# Reading a minibinder interface, one side chain at a time

Our target is lactoylglutathione lyase from Actinomycetes.

Target sequence: MRTLHVGLRVTDLERSLAFYTALGYEVAGEVPGTGIGHLTMLRLPGDPFVSLELVHDPAGPAVRPGTVLSHLVVAVESMSELVAALPARGVDVEPPTSPDGSADFLTAWVTDPDGTRIELVQWPPGHPDGMTAADLTG

Starting minibinder: GLTVTFSEEPTPALQALKDNFEAWAAEYGPRQPVTSPLKFVKWRAKELGAKSMRVRDDDGRVVASF

In silico complex, binder last:
Amino acid sequence: MRTLHVGLRVTDLERSLAFYTALGYEVAGEVPGTGIGHLTMLRLPGDPFVSLELVHDPAGPAVRPGTVLSHLVVAVESMSELVAALPARGVDVEPPTSPDGSADFLTAWVTDPDGTRIELVQWPPGHPDGMTAADLTG
Amino acid sequence: GLTVTFSEEPTPALQALKDNFEAWAAEYGPRQPVTSPLKFVKWRAKELGAKSMRVRDDDGRVVASF
């Protein structure tokens, strides 16, 4: 079994598309008129398939972040290039921080239009990006 | 906050890693997840030649080690 994508409800589809495309997502396709709303399929250039689905119910209430979803994590190739570009694209990014004082690992935060928190992480060259069971066991 | 200890006397590079990470965790750790930072610090300590390491939270629980 493997995870394919996550669905996020959004209040305003155009506003959310502007945010996620500014972050680097590309629209892979749409599925209108479903029982849960209008679906918009997104992927990053590094994704092997769709990773994020925006769910817009035009008749639905304003979306709130709630308590279930804490955050998403996205790997970034160059934090300095992304952070320099995001303000001109209308995305506020929290200043990057370094756990060891170097520029080798950096973490920064963005918030989508509905309050969803996204952690941006730059890993050092030669480091595997994902979290494994070996990383969590002593 | 988080506390880093090594089994042997740390080199200057390992001491700097400890000092920088403890300061970072004190300032930013309460407001965000530290799982990716912990993985990175564990990896960096191995790269710098640490033979073992423990990271403890304020309750004394080990949250990362090797």

Every structure and binding effect we discuss is a computed prediction rather than a measurement.

## 1. Tyr28 to Asn and Trp43 to Tyr

All told, this variant is predicted to bind far more weakly than the starting design. The binder's Tyr28, in helix 1, rests against the target's Thr97, while Trp43, in helix 2, covers the target's Pro124 and His127. With both side chains smaller, no reliable pose emerges. Lost aromatic surface may be why, though we cannot tell which mutation matters.

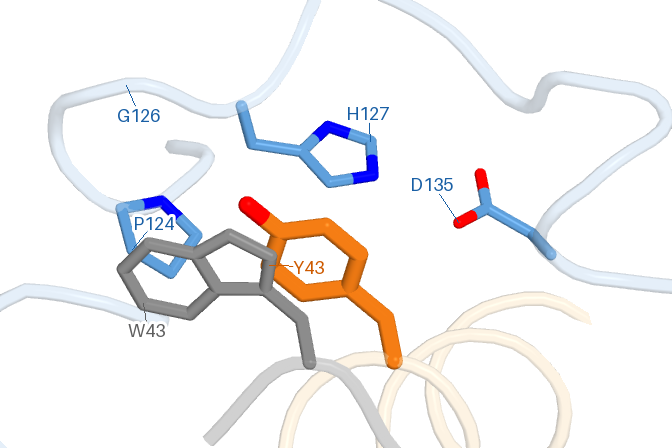
Trp43 to Tyr near the target's Pro124 and His127, with the old side chain gray, the new one orange and target residues blue. The close-ups each come from a single predicted structure, whose polar contacts are dashed; only those that persist from model to model count as bonds in the text.

## 2. Tyr28 to Phe and Phe40 to Leu

Against the running best, still the starting design, predicted binding is about equivalent. Phe28 keeps the contact with the target's Thr97, suggesting that the hydroxyl is dispensable. Leu40, in helix 2, still meets the target's Asp100, Phe105 and Pro124, but gives up Trp123. We keep neither mutation.

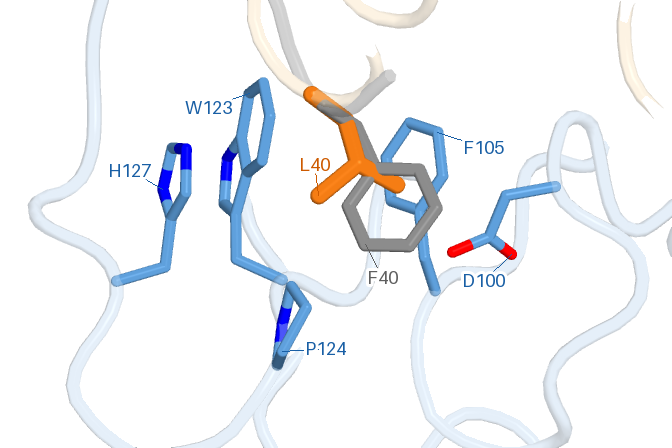
Phe40 to Leu among the target's Asp100, Phe105, Trp123 and Pro124.

## 3. Lys42 to Arg and Arg44 to Phe

This variant is a far worse predicted binder than the running best. In helix 2, Lys42 hydrogen-bonds to the target's backbone at Asp135 and Thr137, and Arg44 forms salt bridges with the target's Asp100 and Asp104. The variant cannot be placed with confidence. Phenylalanine has no charge to offer those aspartates, a plausible cause, but Arg42 may contribute.

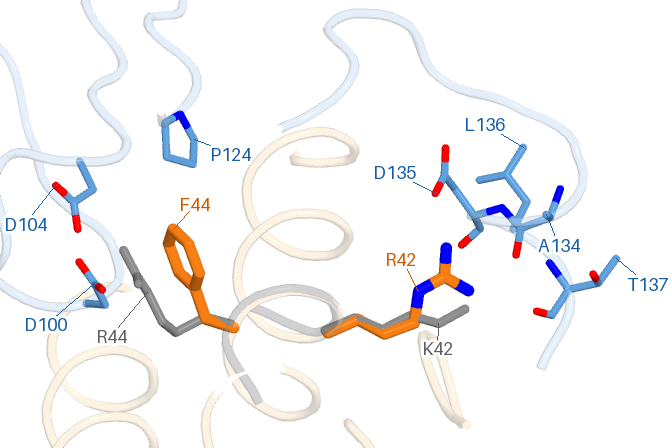
Lys42 to Arg and Arg44 to Phe, laid onto the earlier pose, with the target's Asp100, Asp104, Asp135 and Thr137.

## 4. Gln32 to Arg

Here the variant is expected to bind much more weakly. Gln32, in the loop between the binder's helices, lies against the target's Trp109. Arginine can stack on tryptophan, yet the binding pose becomes uncertain, so perhaps its length or charge fits poorly here.

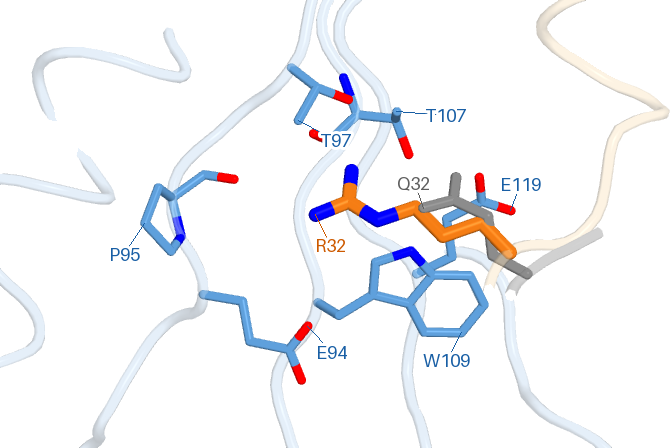
Gln32 to Arg, laid onto the earlier pose, near the target's Trp109 and Glu119.

## 5. Ser36 to Asp and Arg44 to Glu

Compared with the running best, modelled binding is far worse. Ser36, early in helix 2, touches the target's Phe105 and Trp123, an awkward neighborhood for a carboxylate. Glu44 would put negative charge beside the target's Asp100 and Asp104. Either could explain why no dependable pose remains.

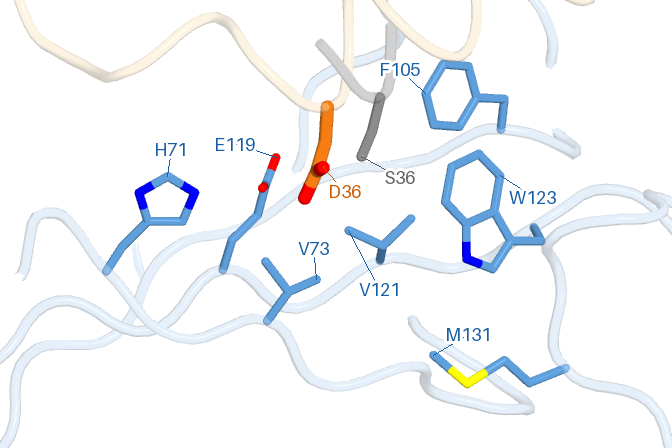
Ser36 to Asp beside the target's Phe105, Val121 and Trp123.

## 6. Gln32 to Val

Valine makes a much poorer predicted binder than the running best. Again we have no trustworthy pose to replace the one with Gln32 against the target's Trp109. Since both a long cation and a short, branched hydrocarbon fare badly, glutamine's reach and neutral amide may matter.

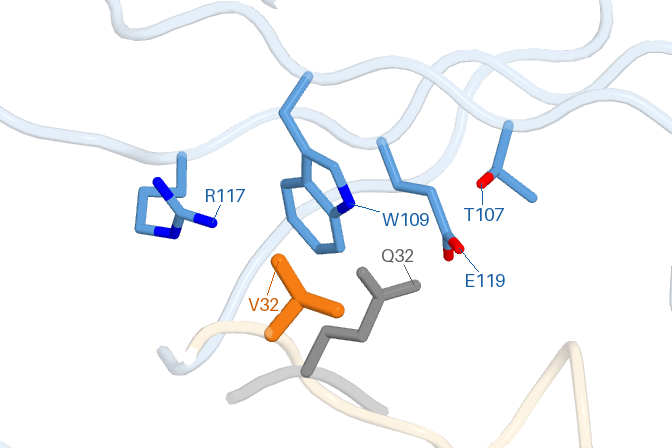
Gln32 to Val near the target's Thr107 and Trp109.

## 7. Pro33 to Met and Lys39 to Thr

Overall, this variant is predicted to bind more weakly. In the binder's loop, Pro33 nestles against the target's His71 and Trp109, whereas Met33 finds no lasting partner.

Lys39, in helix 2, runs along the target's Trp123, His127 and Met131, hydrogen-bonds to the backbone of Pro128 and Gly130, and pairs with Asp135. The shorter threonine touches the target's Met131, Asp135 and Leu136, but loses the hydrogen bonds and salt bridge. Both mutations probably cost something.

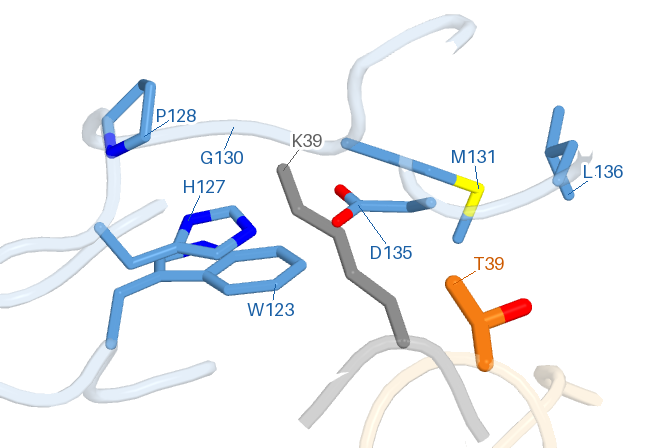
Lys39 to Thr among the target's Trp123, His127, Met131 and Asp135.

## 8. Tyr28 to His

Set against the running best, computed binding is far worse. Tyrosine leans on the target's Thr97, but with histidine no convincing pose is found. Recall that the Phe28 variant holds level and the Asn28 variant does not, each alongside another mutation. Together, these suggest a preference for a larger, less polar ring.

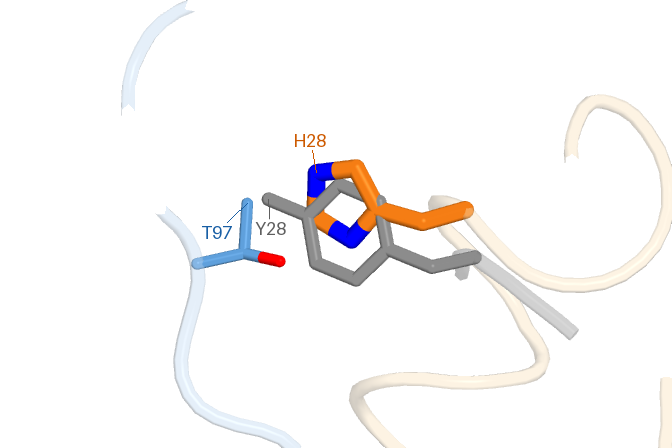
Tyr28 to His beside the target's Thr97.

## 9. Ser36 to Ala

This variant is a better predicted binder than the running best, and we carry Ala36 forward. Alanine stays against the target's Trp123 and loses serine's contact with Phe105, so extra contacts do not explain the gain. More likely, it helps to remove a hydroxyl from these aromatic surroundings, and alanine also favors a helix.

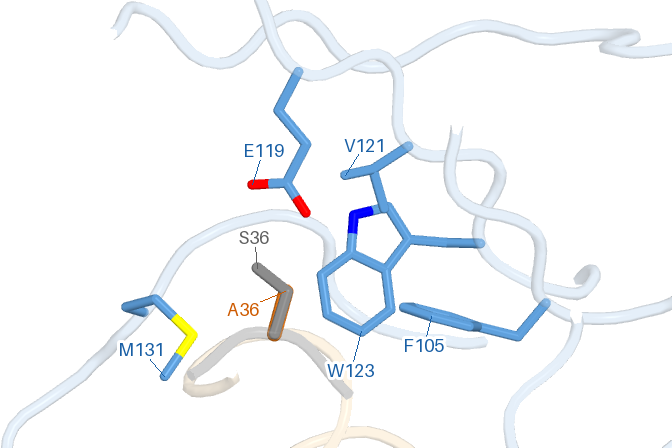
Ser36 to Ala near the target's Phe105 and Trp123.

## 10. Asn20 to Met

All told, we expect this variant to bind far more weakly than the new running best. Asn20, in helix 1, touches the target's Asp100 and hydrogen-bonds to its backbone. Methionine's side chain cannot donate that bond, which may be why the pose is no longer well defined.

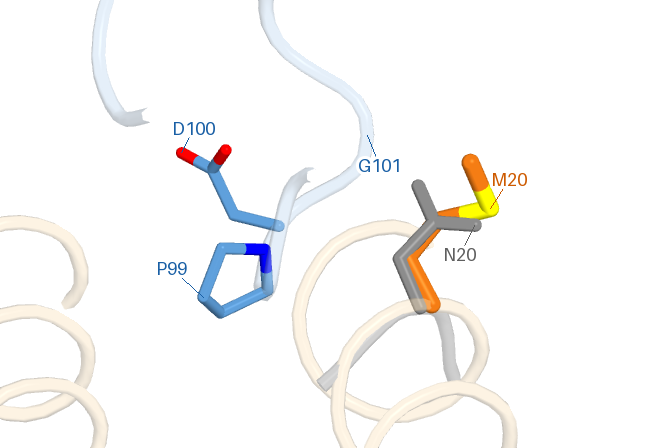
Asn20 to Met beside the target's Pro99, Asp100 and Gly101.

## 11. Leu17 to Asn

Against the running best, predicted binding is much worse. Leu17 sits a helical turn from Asn20 and also rests on the target's Asp100. A polar replacement might seem suitable beside an aspartate, yet it yields no reliable pose. Leucine may supply needed shape or steady its own helix.

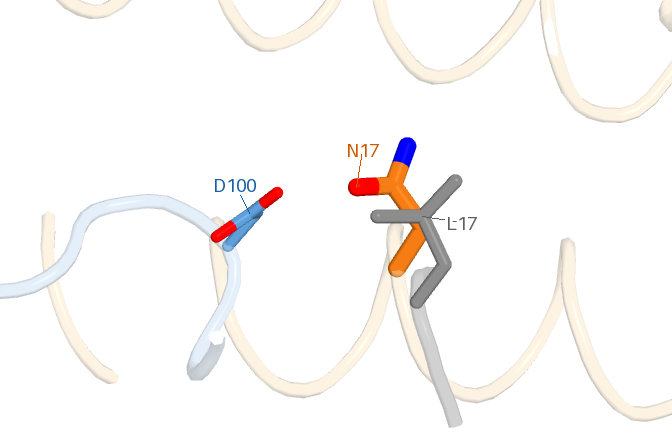
Leu17 to Asn next to the target's Asp100.

## 12. Phe40 to Tyr

This variant is predicted to be about as good a binder as the running best. Tyrosine keeps the contacts with the target's Asp100, Phe105 and Pro124, reaches Pro99, and hydrogen-bonds to Asp100 and Ser102. However, the binder's Arg44 loses its salt bridge to Asp100, perhaps cancelling the benefit. Phe40 stays.

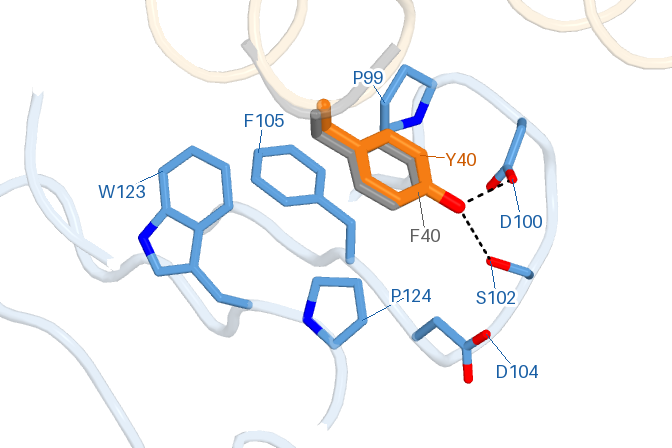
Phe40 to Tyr near the target's Asp100, Ser102 and Phe105.

## 13. Pro37 to Tyr and Arg44 to Ala

Taken together, these mutations are predicted to weaken binding greatly. In helix 2, Pro37 fits against the target's Pro99 and Phe105, while Arg44 pairs with Asp100 and Asp104. The variant adopts a different pose, with Tyr37 at the target's Pro95 and Ala44 at its Ser80. Added bulk, lost charge or both may displace the binder.

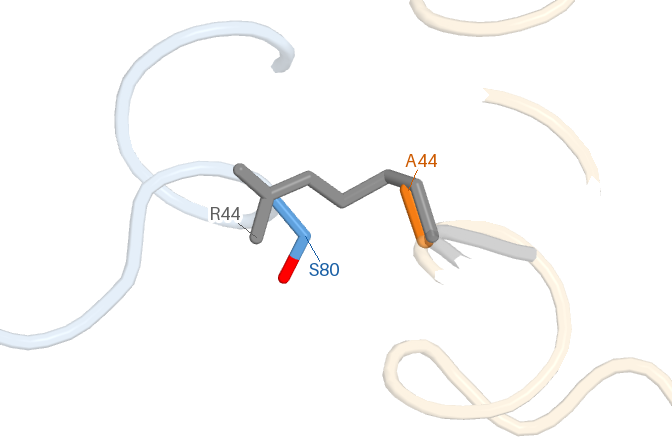
Arg44 to Ala, with the old binder laid onto the new pose, near the target's Ser80.

## 14. Gln32 to Lys

Compared with the running best, modelled binding is far worse. Gln32 now hydrogen-bonds to the target's Trp109 as well as lying against it, while lysine leaves the binder's placement in doubt. Like arginine and valine, it lacks the side-chain amide that this site seems to prefer.

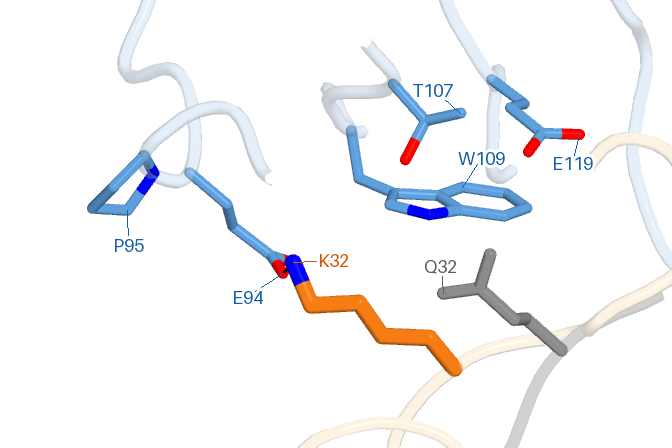
Gln32 to Lys near the target's Trp109 and Glu119.

## 15. Phe40 to Asn

Asparagine gives a better predicted binder than the running best, so Asn40 joins Ala36. It gives up the target's Pro124, stays against Phe105 and hydrogen-bonds to Asp100. The binder's Ala36 also gains contact with the target's Val121.

Why would asparagine help when tyrosine does not? Both bond to Asp100, but the smaller residue leaves Arg44's salt bridge intact, which may be the difference.

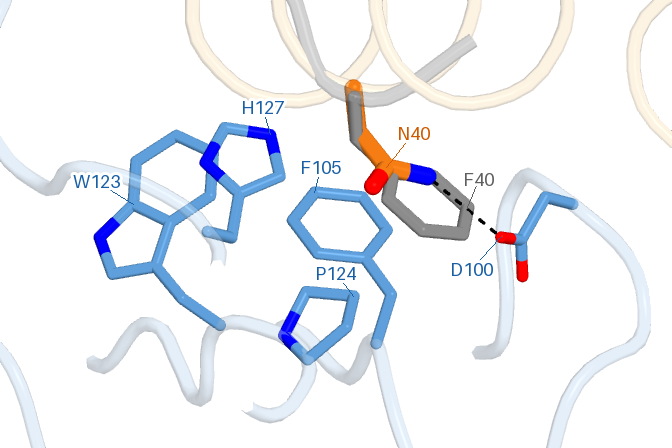
Phe40 to Asn among the target's Asp100, Phe105 and His127.

## 16. Met53 to Leu and Ala64 to Val

All told, this variant is expected to bind more strongly, and both mutations are carried forward. Position 53, in the binder's strand 2, has no persistent target contact as either residue. In strand 3, valine reaches the target's Leu136, which alanine does not. That hydrophobic contact could help, as could effects on the binder's fold, but we cannot divide the credit.

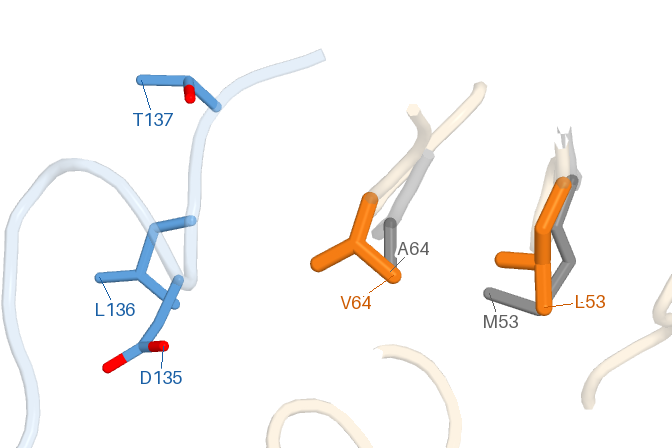
Ala64 to Val and Met53 to Leu, shown with the target's Asp135, Leu136 and Thr137.

## 17. Ser65 to Val

Against the running best, computed binding is far worse, so serine stays. In strand 3, Ser65 only grazes the target's Thr137 and Gly138, and valine brushes just Gly138. That hardly explains so large a drop. Farther away, the binder's Pro37 loses the target's Phe105, while Asn40 and Lys42 lose hydrogen bonds to the target's His127 and Ala134 backbone, respectively, hinting that helix 2 shifts.

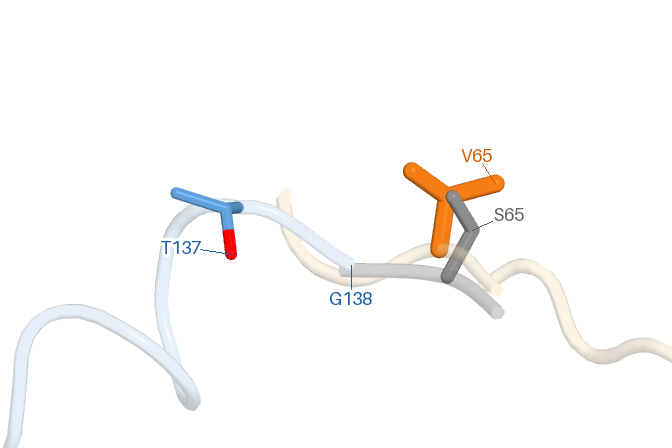
Ser65 to Val beside the target's Thr137 and Gly138.

## What this target wants

The overall best is variant 16, carrying Ser36 to Ala, Phe40 to Asn, Met53 to Leu and Ala64 to Val. It has a confidently modelled interface and is predicted to bind far better than the starting design.

Final sequence: GLTVTFSEEPTPALQALKDNFEAWAAEYGPRQPVTAPLKNVKWRAKELGAKSLRVRDDDGRVVVSF

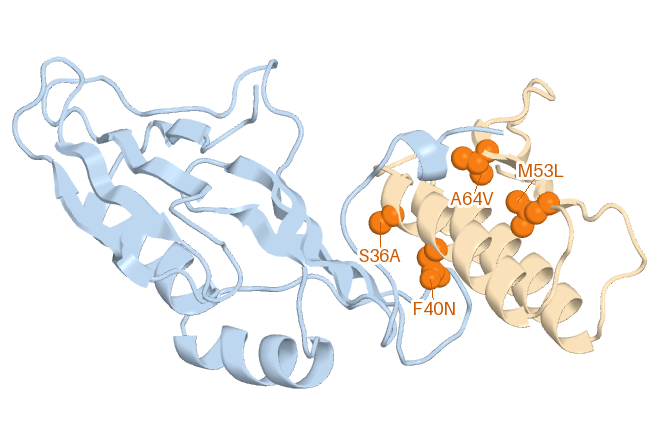
The final complex, with the target pale blue, the binder pale orange and side chains that differ from the start as orange spheres.

Along helix 1, the predictions favor Leu17 and Asn20 at the target's Asp100, and tyrosine, or probably phenylalanine, at position 28 against its Thr97. The binder's Phe21 and Trp24 also hold this target loop, though neither is varied. The binder's loop calls for glutamine at 32, and probably proline at 33, against the target's Trp109.

In helix 2, they favor a small nonpolar residue at 36 and a compact hydrogen-bonding one at 40. Pro37, Trp43 and the positive Lys39, Lys42 and Arg44 look worth keeping, although each is changed only in a pair. Leu53 with Val64 is favored as a combination.

The changes to avoid, on these predictions, are removing the positive charges facing the target's aspartates, putting small polar residues at 17 or 28, exchanging the amides at 20 and 32, and replacing the seemingly peripheral Ser65 with valine.